Nanobody variants against a Bacillales DUF7660 domain-containing protein

Target sequence: MELYGRVENIKSREDLIKFINYFRKDLQSNGAEWKNVTLADYLEAMEAWVTDMDGYYVNNNEIPPKQPSWKIIADILIASSMYE

Starting nanobody: QVQLVESGGALVQPGGSLRLSCAASGFTVSSAIMRWYRQAPGKEREWVAGISANSGSPGYEDSVKGRFTISRDDARNTVYLQMNSLKPEDTAVYYCAKHEGSLGIIGYNYWGQGTQVTVSS

The two are predicted to dock like this:
Amino acid sequence: MELYGRVENIKSREDLIKFINYFRKDLQSNGAEWKNVTLADYLEAMEAWVTDMDGYYVNNNEIPPKQPSWKIIADILIASSMYE
Amino acid sequence: QVQLVESGGALVQPGGSLRLSCAASGFTVSSAIMRWYRQAPGKEREWVAGISANSGSPGYEDSVKGRFTISRDDARNTVYLQMNSLKPEDTAVYYCAKHEGSLGIIGYNYWGQGTQVTVSS
């Protein structure tokens, strides 16, 4: 639960570090809820998400990102756990 | 249609308490990820708390942890945010949101209209 809300608030490198800590723990305690749990599946989902992600920002009335940011990195990481 | 109506916002003194309500229609709150956000003037909207579908596991932003409690009443189809030990920094419009999607970033939020909380001495 805290993972998804924490991604929304990421502004800094330190915020990303804290998120990754929670994300690792979520895999350990809640990994059965993840769609992509092997490294191969996770990386495949990551590729698909980065390919498609502009549509999700547009559909949320946001400008698709043109440059990386700490938040965009976290968006990619969390989407890779679920995207199919 | 999904509708979310927040209520309970008020002017309170520092150290006070307030309970916000989010009455939902068009879906069952226990089947959805429900969240509270806030937006202070001139700042970006930020996530405050969330409650998971089914099990109802809560989560909180660090600055409100221990002071705020999210809960839901499945019979009334309503989500609450109990806010204790309020500080001037908590002054914001508070929004209830239903997250549309499987988990996390993939999908959209449906938003309520917001309720104003002002903490001032």

The site on this DUF7660 domain-containing protein is mostly helical. The starting nanobody's framework meets the target's N-terminal region, including Glu2, Arg6 and Glu8, while its CDR3 loop lies against target Trp49, Tyr56, Asn59, Asn60, Ile78 and Ala79. All structures and outcomes here are computed predictions, not measurements.

Numbering runs sequentially along each chain rather than by an antibody scheme. Substituted residues belong to the nanobody, and the partners they contact belong to the target. Each design is built on and compared with the baseline, the best design so far.

Ile105→Asn + Ile106→Met changes two CDR3 residues, the first resting on target Ile78 and Ala79, the second on Trp49, Tyr56 and Ala79. Predicted binding is essentially unchanged, and the start remains the baseline. Asn105 moves to Tyr4, while Met106 keeps the old partners and adds Tyr4, possibly offsetting the lost hydrophobic contact.

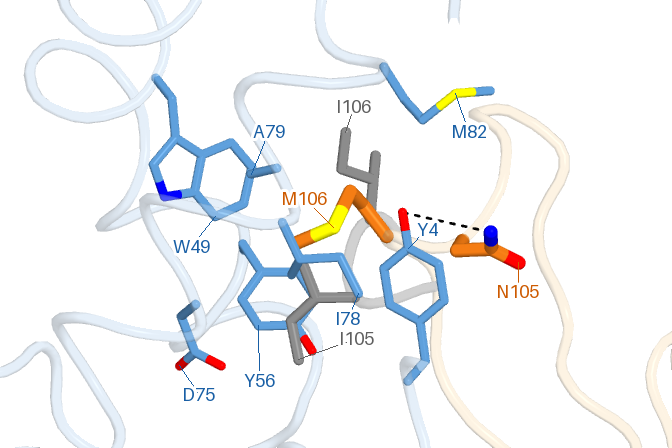
Ile105→Asn + Ile106→Met near target Tyr4, Trp49 and Ala79, with old side chains gray, new ones orange and target residues blue. Here and below, any dashes link polar atoms that lie close in one sampled model; only those that persist from model to model count as bonds in the text.

Leu103→Ile + Gly104→Ile alters residues that only graze target Met82 and Tyr4, respectively. The calculation shows no clear preference, so the baseline stays. Ile103 settles against Met82, but Ile104 still hardly reaches Tyr4, suggesting that its extra bulk buries little surface.

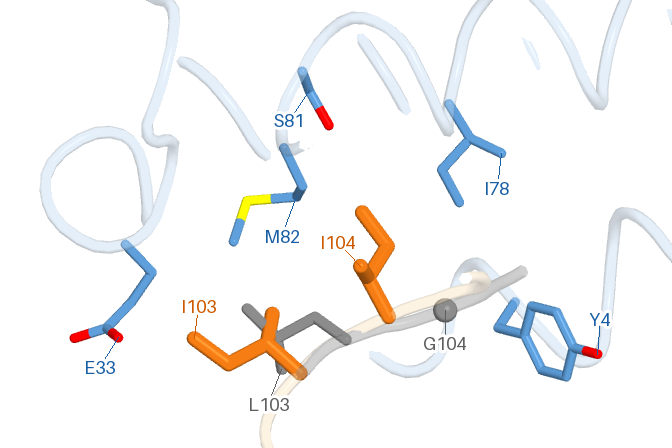
Leu103→Ile + Gly104→Ile beside target Tyr4 and Met82.

Ile33→Phe + Asn109→Lys replaces a CDR1 and a CDR3 residue, neither in steady contact with the target. Predicted binding is greatly improved, and this design becomes the baseline. Phe33 lies against Glu2. Lys109 forms salt bridges with Glu8 and Glu62, a hydrogen bond to Tyr56 and a backbone hydrogen bond with Asn60. A long, positive side chain seems well suited to these acidic and polar neighbors, though either substitution may contribute.

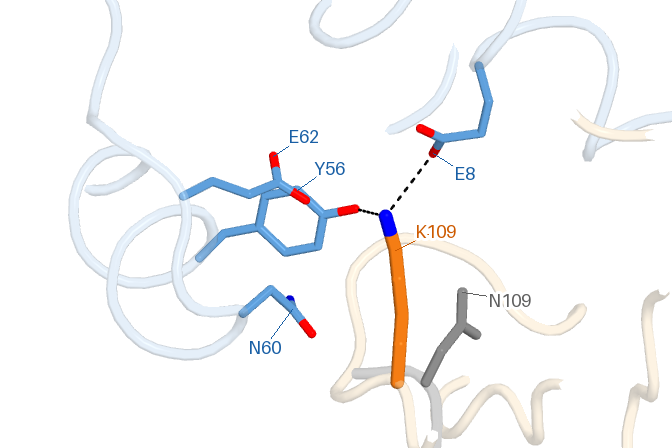
Asn109→Lys among target Glu8, Tyr56, Asn60 and Glu62.

Gly59→Leu + Tyr108→Ala changes a CDR2 glycine that skims target Glu2 and Leu3, and a CDR3 tyrosine resting on Asn59. The calculation strongly disfavors the pair. No reliable pose emerges, so crowding at position 59 and loss of the ring at 108 are only possible explanations.

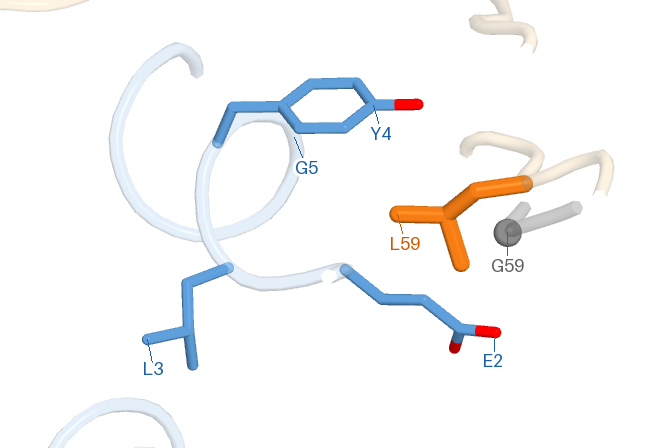
Gly59→Leu near target Glu2 and Leu3.

In Arg35→Tyr + Ser102→Pro, the outgoing CDR1 arginine has a salt bridge to target Glu2, and the CDR3 serine touches Met82. Predicted binding is stronger, and both are carried forward. Tyr35 meets Tyr4, and Pro102 stays on Met82. In the framework, Tyr37 gains a hydrogen bond to Glu8 and Lys65 pairs with Glu2, while nanobody Lys109 loses its bridge to Glu62. Proline may stiffen the loop and offer the methionine a less polar neighbor.

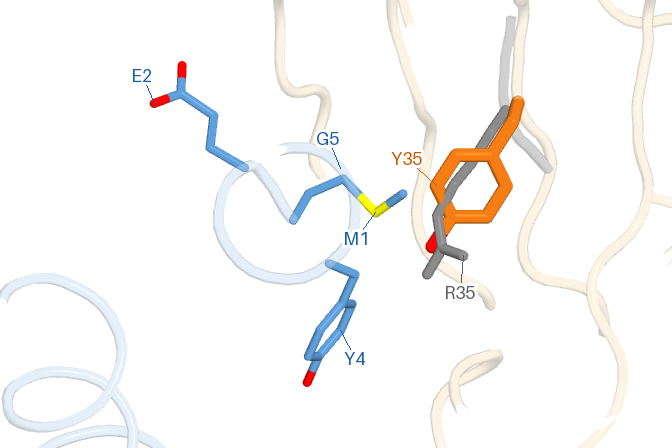
Arg35→Tyr beside target Met1, Glu2 and Tyr4.

Leu103→Lys + Ile106→Gly replaces a leucine lying on target Tyr4, Glu33 and Met82, and an isoleucine touching Trp49, Ala79, Met82 and Tyr83. The pair is predicted to strengthen binding and joins the baseline. Lys103 keeps the leucine's partners and adds a salt bridge to Glu33, whereas Gly106 makes little contact and nanobody Tyr35 leaves Tyr4. The new charge pair may outweigh the lost packing, or glycine may let the loop sit more comfortably.

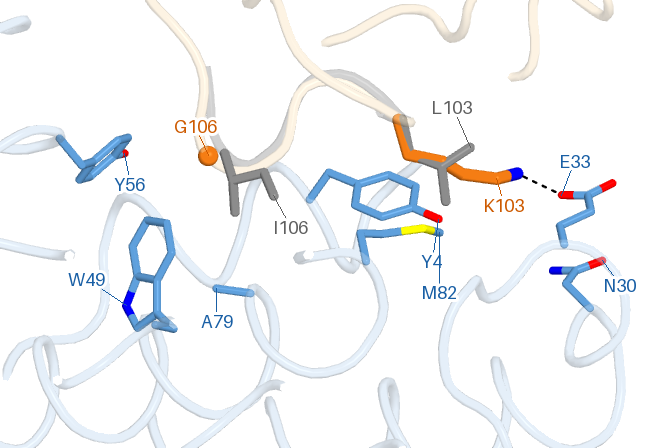
Leu103→Lys + Ile106→Gly with target Tyr4, Glu33, Trp49 and Met82.

Pro102→Phe + Tyr108→Asn changes the residues that rest on target Met82 and Asn59. Predicted binding is much weaker, and the baseline holds. Phe102 keeps Met82 and reaches Lys35, but Asn108 only brushes Asn59 and Asn60. Losing the tyrosine's broad surface or the proline's rigidity could be responsible.

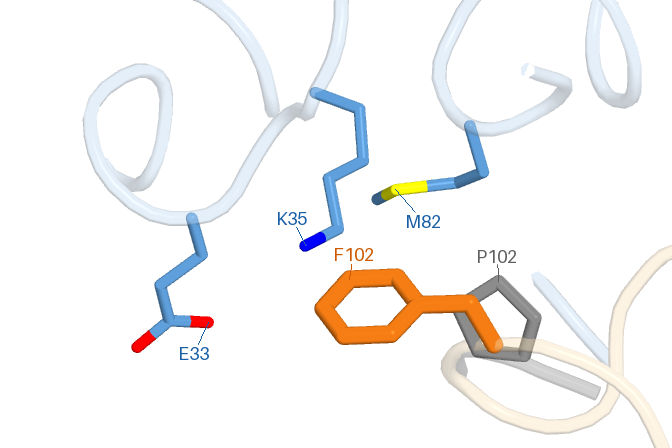
Pro102→Phe near target Glu33, Lys35 and Met82.

Phe33→Ile + Ile105→Phe exchanges a ring that now lies on target Met1 and Tyr4 with a branched side chain on Tyr4 and Ile78. Predicted binding is sharply reduced. The model cannot place this nanobody with confidence, so its contacts offer no explanation.

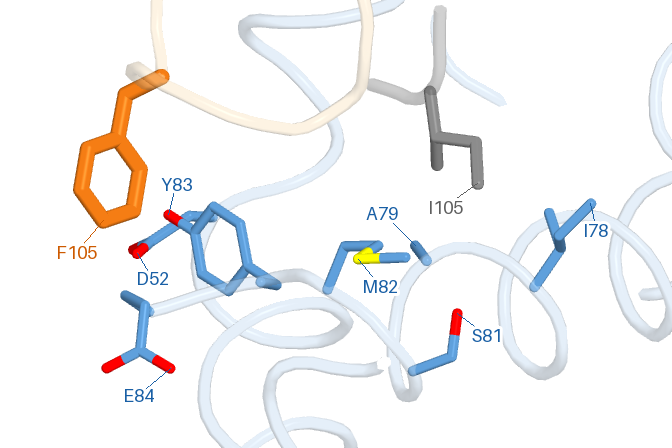
Ile105→Phe laid onto the baseline pose, near target Ile78, Ala79 and Met82.

Ile105→Trp + Gly107→Ser alters the same isoleucine on target Tyr4 and Ile78, along with a glycine whose backbone hydrogen-bonds to Asn60. This design is heavily disfavored by the calculation. Trp105 spreads over Tyr4, Trp49, Tyr56 and Ala79, but Ser107 lacks the backbone bond, and target Glu8 loses its hydrogen bond to nanobody Tyr37. The added bulk may pull these polar contacts out of alignment.

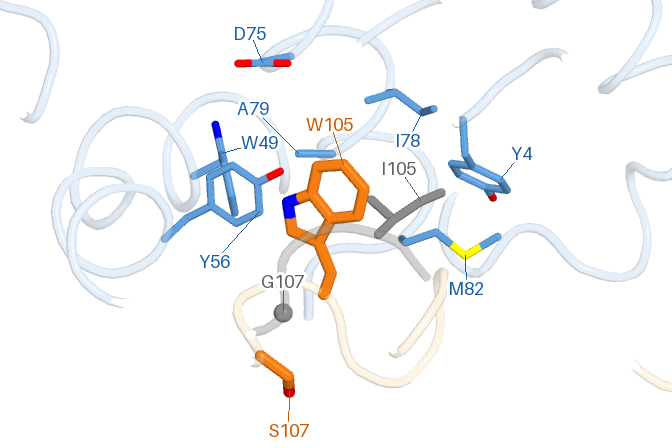
Ile105→Trp + Gly107→Ser with target Tyr4, Trp49, Tyr56 and Ile78.

Lys103→Phe + Tyr108→Ser replaces the lysine paired with target Glu33 and the tyrosine on Asn59. The result is far weaker predicted binding. Phe103 retains Tyr4 and Met82 but cannot form a salt bridge, and Ser108 scarcely reaches Asn59. Both losses plausibly contribute.

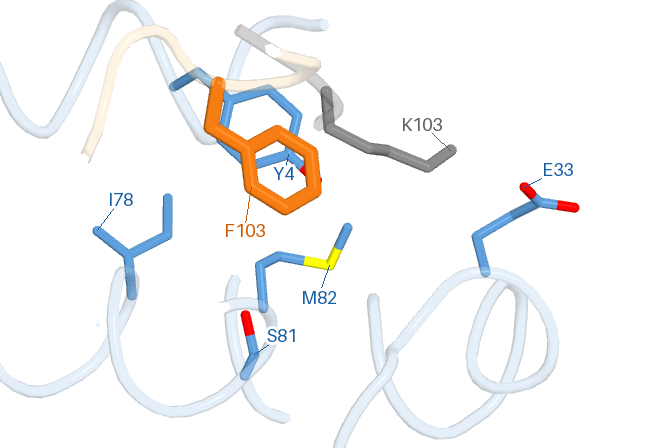
Lys103→Phe beside target Tyr4, Glu33 and Met82.

Ile51→Gly + Pro58→Phe changes two CDR2 residues in glancing contact with target Met1. Predicted binding is reduced. Gly51 has no steady partner and Phe58 only grazes Glu2, while nanobody Phe33 and Tyr35 both come off Met1. The original residues may help shape the surface that presents those rings.

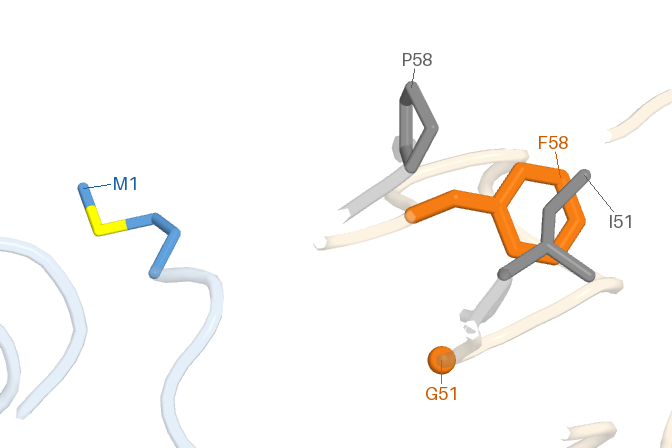
Ile51→Gly + Pro58→Phe near target Met1.

In Pro58→Leu + Gly106→Asp, the proline lightly touches target Met1, and the glycine skims Trp49 and Tyr56. The pair is predicted to weaken binding greatly. Leu58 adds little, Asp106 presses against Trp49 and Tyr83, and nanobody His99 loses contact with Glu8. Placing a carboxylate among aromatic rings probably costs hydration without supplying a counter-charge.

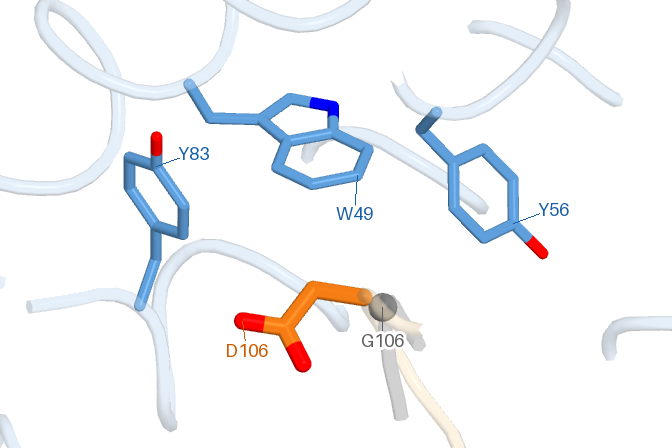
Gly106→Asp among target Trp49, Tyr56 and Tyr83.

Ile51→Thr + Gly59→Ala alters two residues at the edge of target Met1, the glycine also brushing Glu2. The calculation disfavors this design. Ala59 makes fuller contact with both, but nanobody Asp62 ends up close to target Glu2, where repulsion may outweigh the added packing.

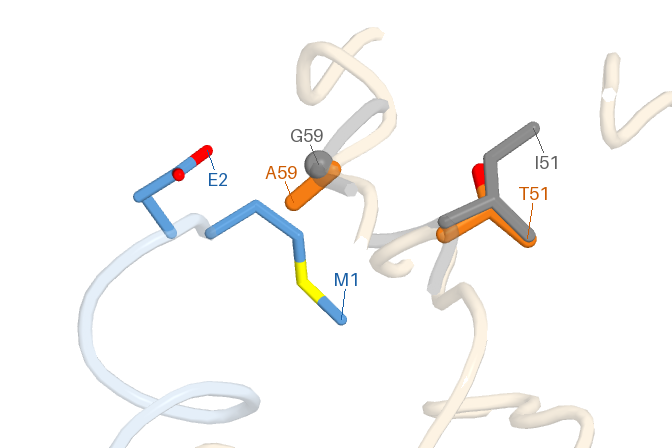
Ile51→Thr + Gly59→Ala beside target Met1 and Glu2.

Gly101→Asp + Lys109→Gln replaces a glycine with no steady partner and the lysine that links target Glu8, Tyr56 and Asn60. Predicted binding falls steeply, and the pose shifts. Asp101 finds no partner either, and Gln109 holds only Asn60. The missing salt bridge is a likely cause, although replacing glycine could also distort the loop.

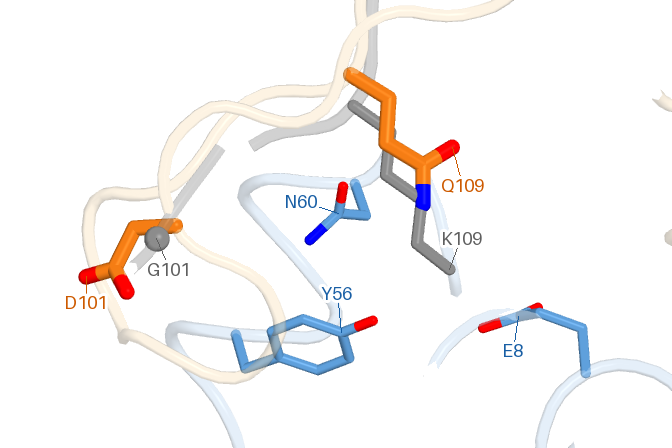
Gly101→Asp + Lys109→Gln with target Glu8, Tyr56 and Asn60.

Tyr35→Arg + Lys103→Arg changes the tyrosine now on target Met1 and the lysine on Tyr4, Glu33 and Met82. Predicted binding is weaker. Arg103 bridges to both Asp26 and Glu33 but leaves Tyr4, which Arg35 now touches. Nanobody Phe33 loses Met1, and Tyr37 loses its hydrogen bond to Glu8, so extra salt bridges apparently do not repay the disturbance elsewhere.

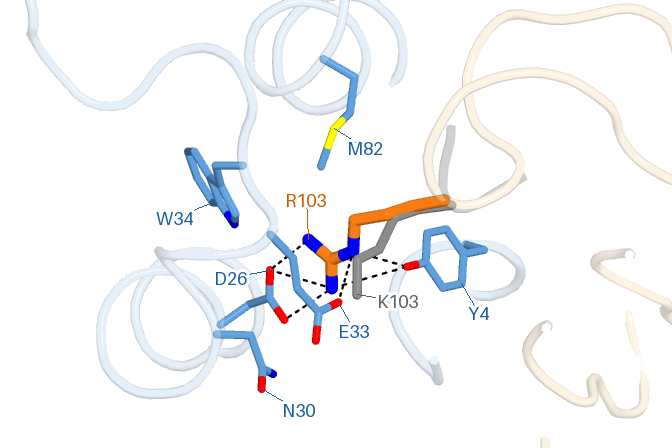
Lys103→Arg near target Tyr4, Asp26 and Glu33.

Ile105→Gly + Gly107→Phe acts on the isoleucine against target Tyr4 and Ile78 and the glycine bonded to Asn60. The calculation ranks it far below the baseline. Phe107 preserves the backbone bond, but Gly105 makes only faint contacts, and nanobody Lys103 loses its bridge to Glu33. Moving bulk along the loop seems to unsettle its fit.

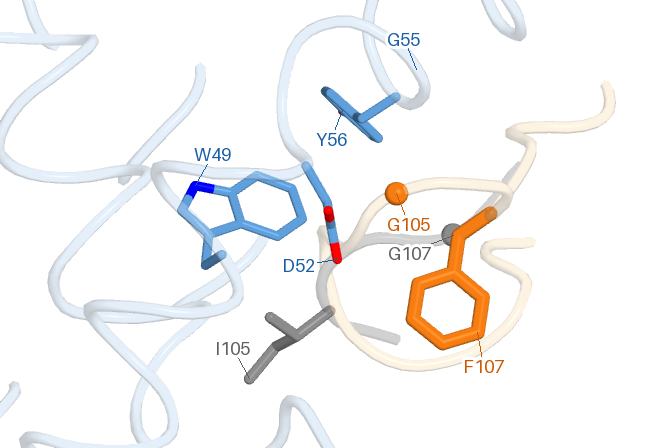
Ile105→Gly + Gly107→Phe near target Trp49, Gly55 and Tyr56, with the baseline nanobody laid onto the new pose.

Ser52→Met + Lys103→Val replaces a CDR2 serine that grazes target Met1 and the lysine spanning Tyr4, Glu33 and Met82. Predicted binding is greatly reduced. In a shifted pose, Met52 lies on Met1, while Val103 merely brushes Trp49. Valine has neither the reach nor the charge of lysine, which may explain why nanobody Pro102 and Ile105 also lose contacts.

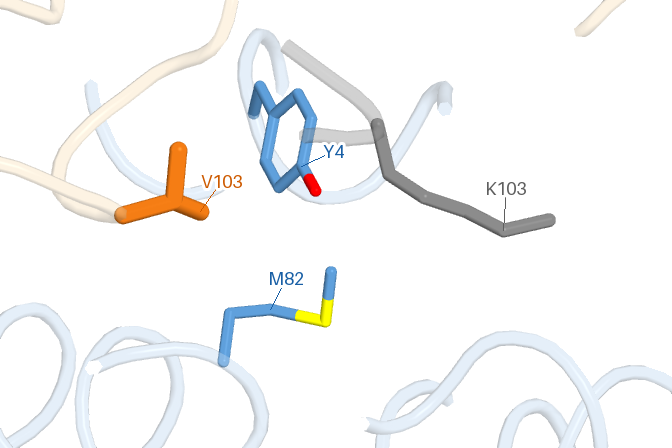
Lys103→Val near target Tyr4 and Met82, with the baseline nanobody laid onto the new pose.

Tyr108→Lys + Lys109→Asn changes the tyrosine on target Asn59 and the lysine engaging Glu8, Tyr56 and Asn60. Binding is predicted to be much weaker. Lys108 hardly meets the target, and Asn109 keeps only the backbone bond with Asn60. A positive charge at 108 does not appear to stand in for one at 109.

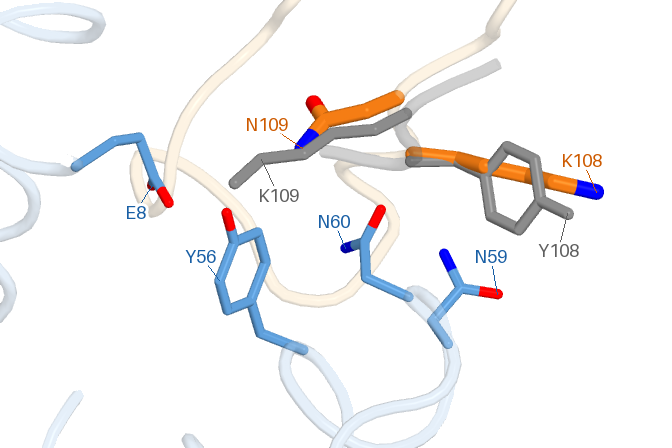
Tyr108→Lys + Lys109→Asn with target Glu8, Tyr56, Asn59 and Asn60.

Ser52→Ile + His99→Tyr alters the serine near target Met1 and a CDR3 histidine resting on Glu8. The pair is strongly disfavored by the calculation. Ile52 touches Glu2, and Tyr99 meets Tyr4 and hydrogen-bonds to Tyr56. However, the framework loses its salt bridges to target Arg6 and Glu2, suggesting that the larger side chains gain local contact at the expense of the wider fit.

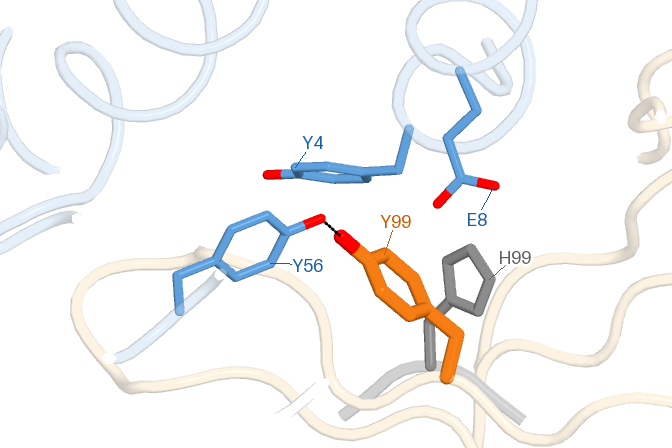
His99→Tyr among target Tyr4, Glu8 and Tyr56.

The best design overall carries Ile33→Phe + Arg35→Tyr + Ser102→Pro + Leu103→Lys + Ile106→Gly + Asn109→Lys. Its predicted binding is far stronger than that of the start, and its interface is modelled with confidence.

Its sequence: QVQLVESGGALVQPGGSLRLSCAASGFTVSSAFMYWYRQAPGKEREWVAGISANSGSPGYEDSVKGRFTISRDDARNTVYLQMNSLKPEDTAVYYCAKHEGPKGIGGYKYWGQGTQVTVSS

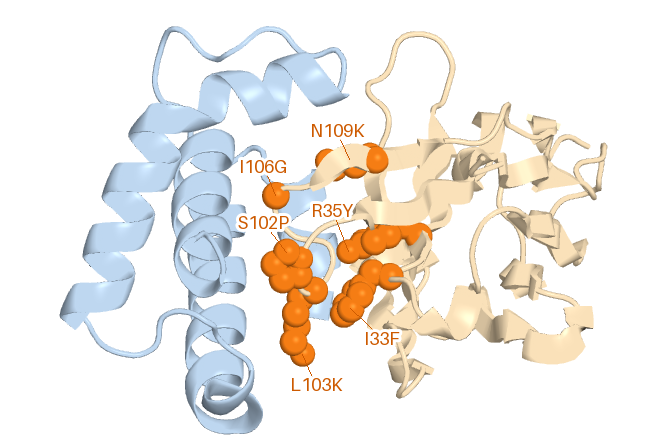
The whole final complex, with the target pale blue, the nanobody pale orange and side chains that differ from the start as orange spheres.

Against this target, the predictions favor a CDR3 with long, positive side chains at two positions: Lys103, lying across target Tyr4 and Met82 and pairing with Glu33, and Lys109, linking target Glu8, Tyr56 and Asn60. Around them, the preferred loop has His99 on Glu8, Pro102 on Met82, a medium-sized hydrophobic Ile105 on Tyr4 and Ile78, glycines at 106 and 107, and an aromatic Tyr108 on Asn59. At the target's N-terminal end, the calculation favors nanobody rings at 33 and 35 against Met1, supported by framework Tyr37, Trp47, Asp62 and Lys65.

The predictions argue against replacing Tyr108 or either CDR3 lysine, putting an acid at 106, using a large ring or glycine at 105, and enlarging CDR2 positions 52, 58 or 59. New contacts tend not to be favored when they displace existing ones at target Glu8 or Glu33. Because every design changes two residues at once, these preferences for individual positions remain inferences.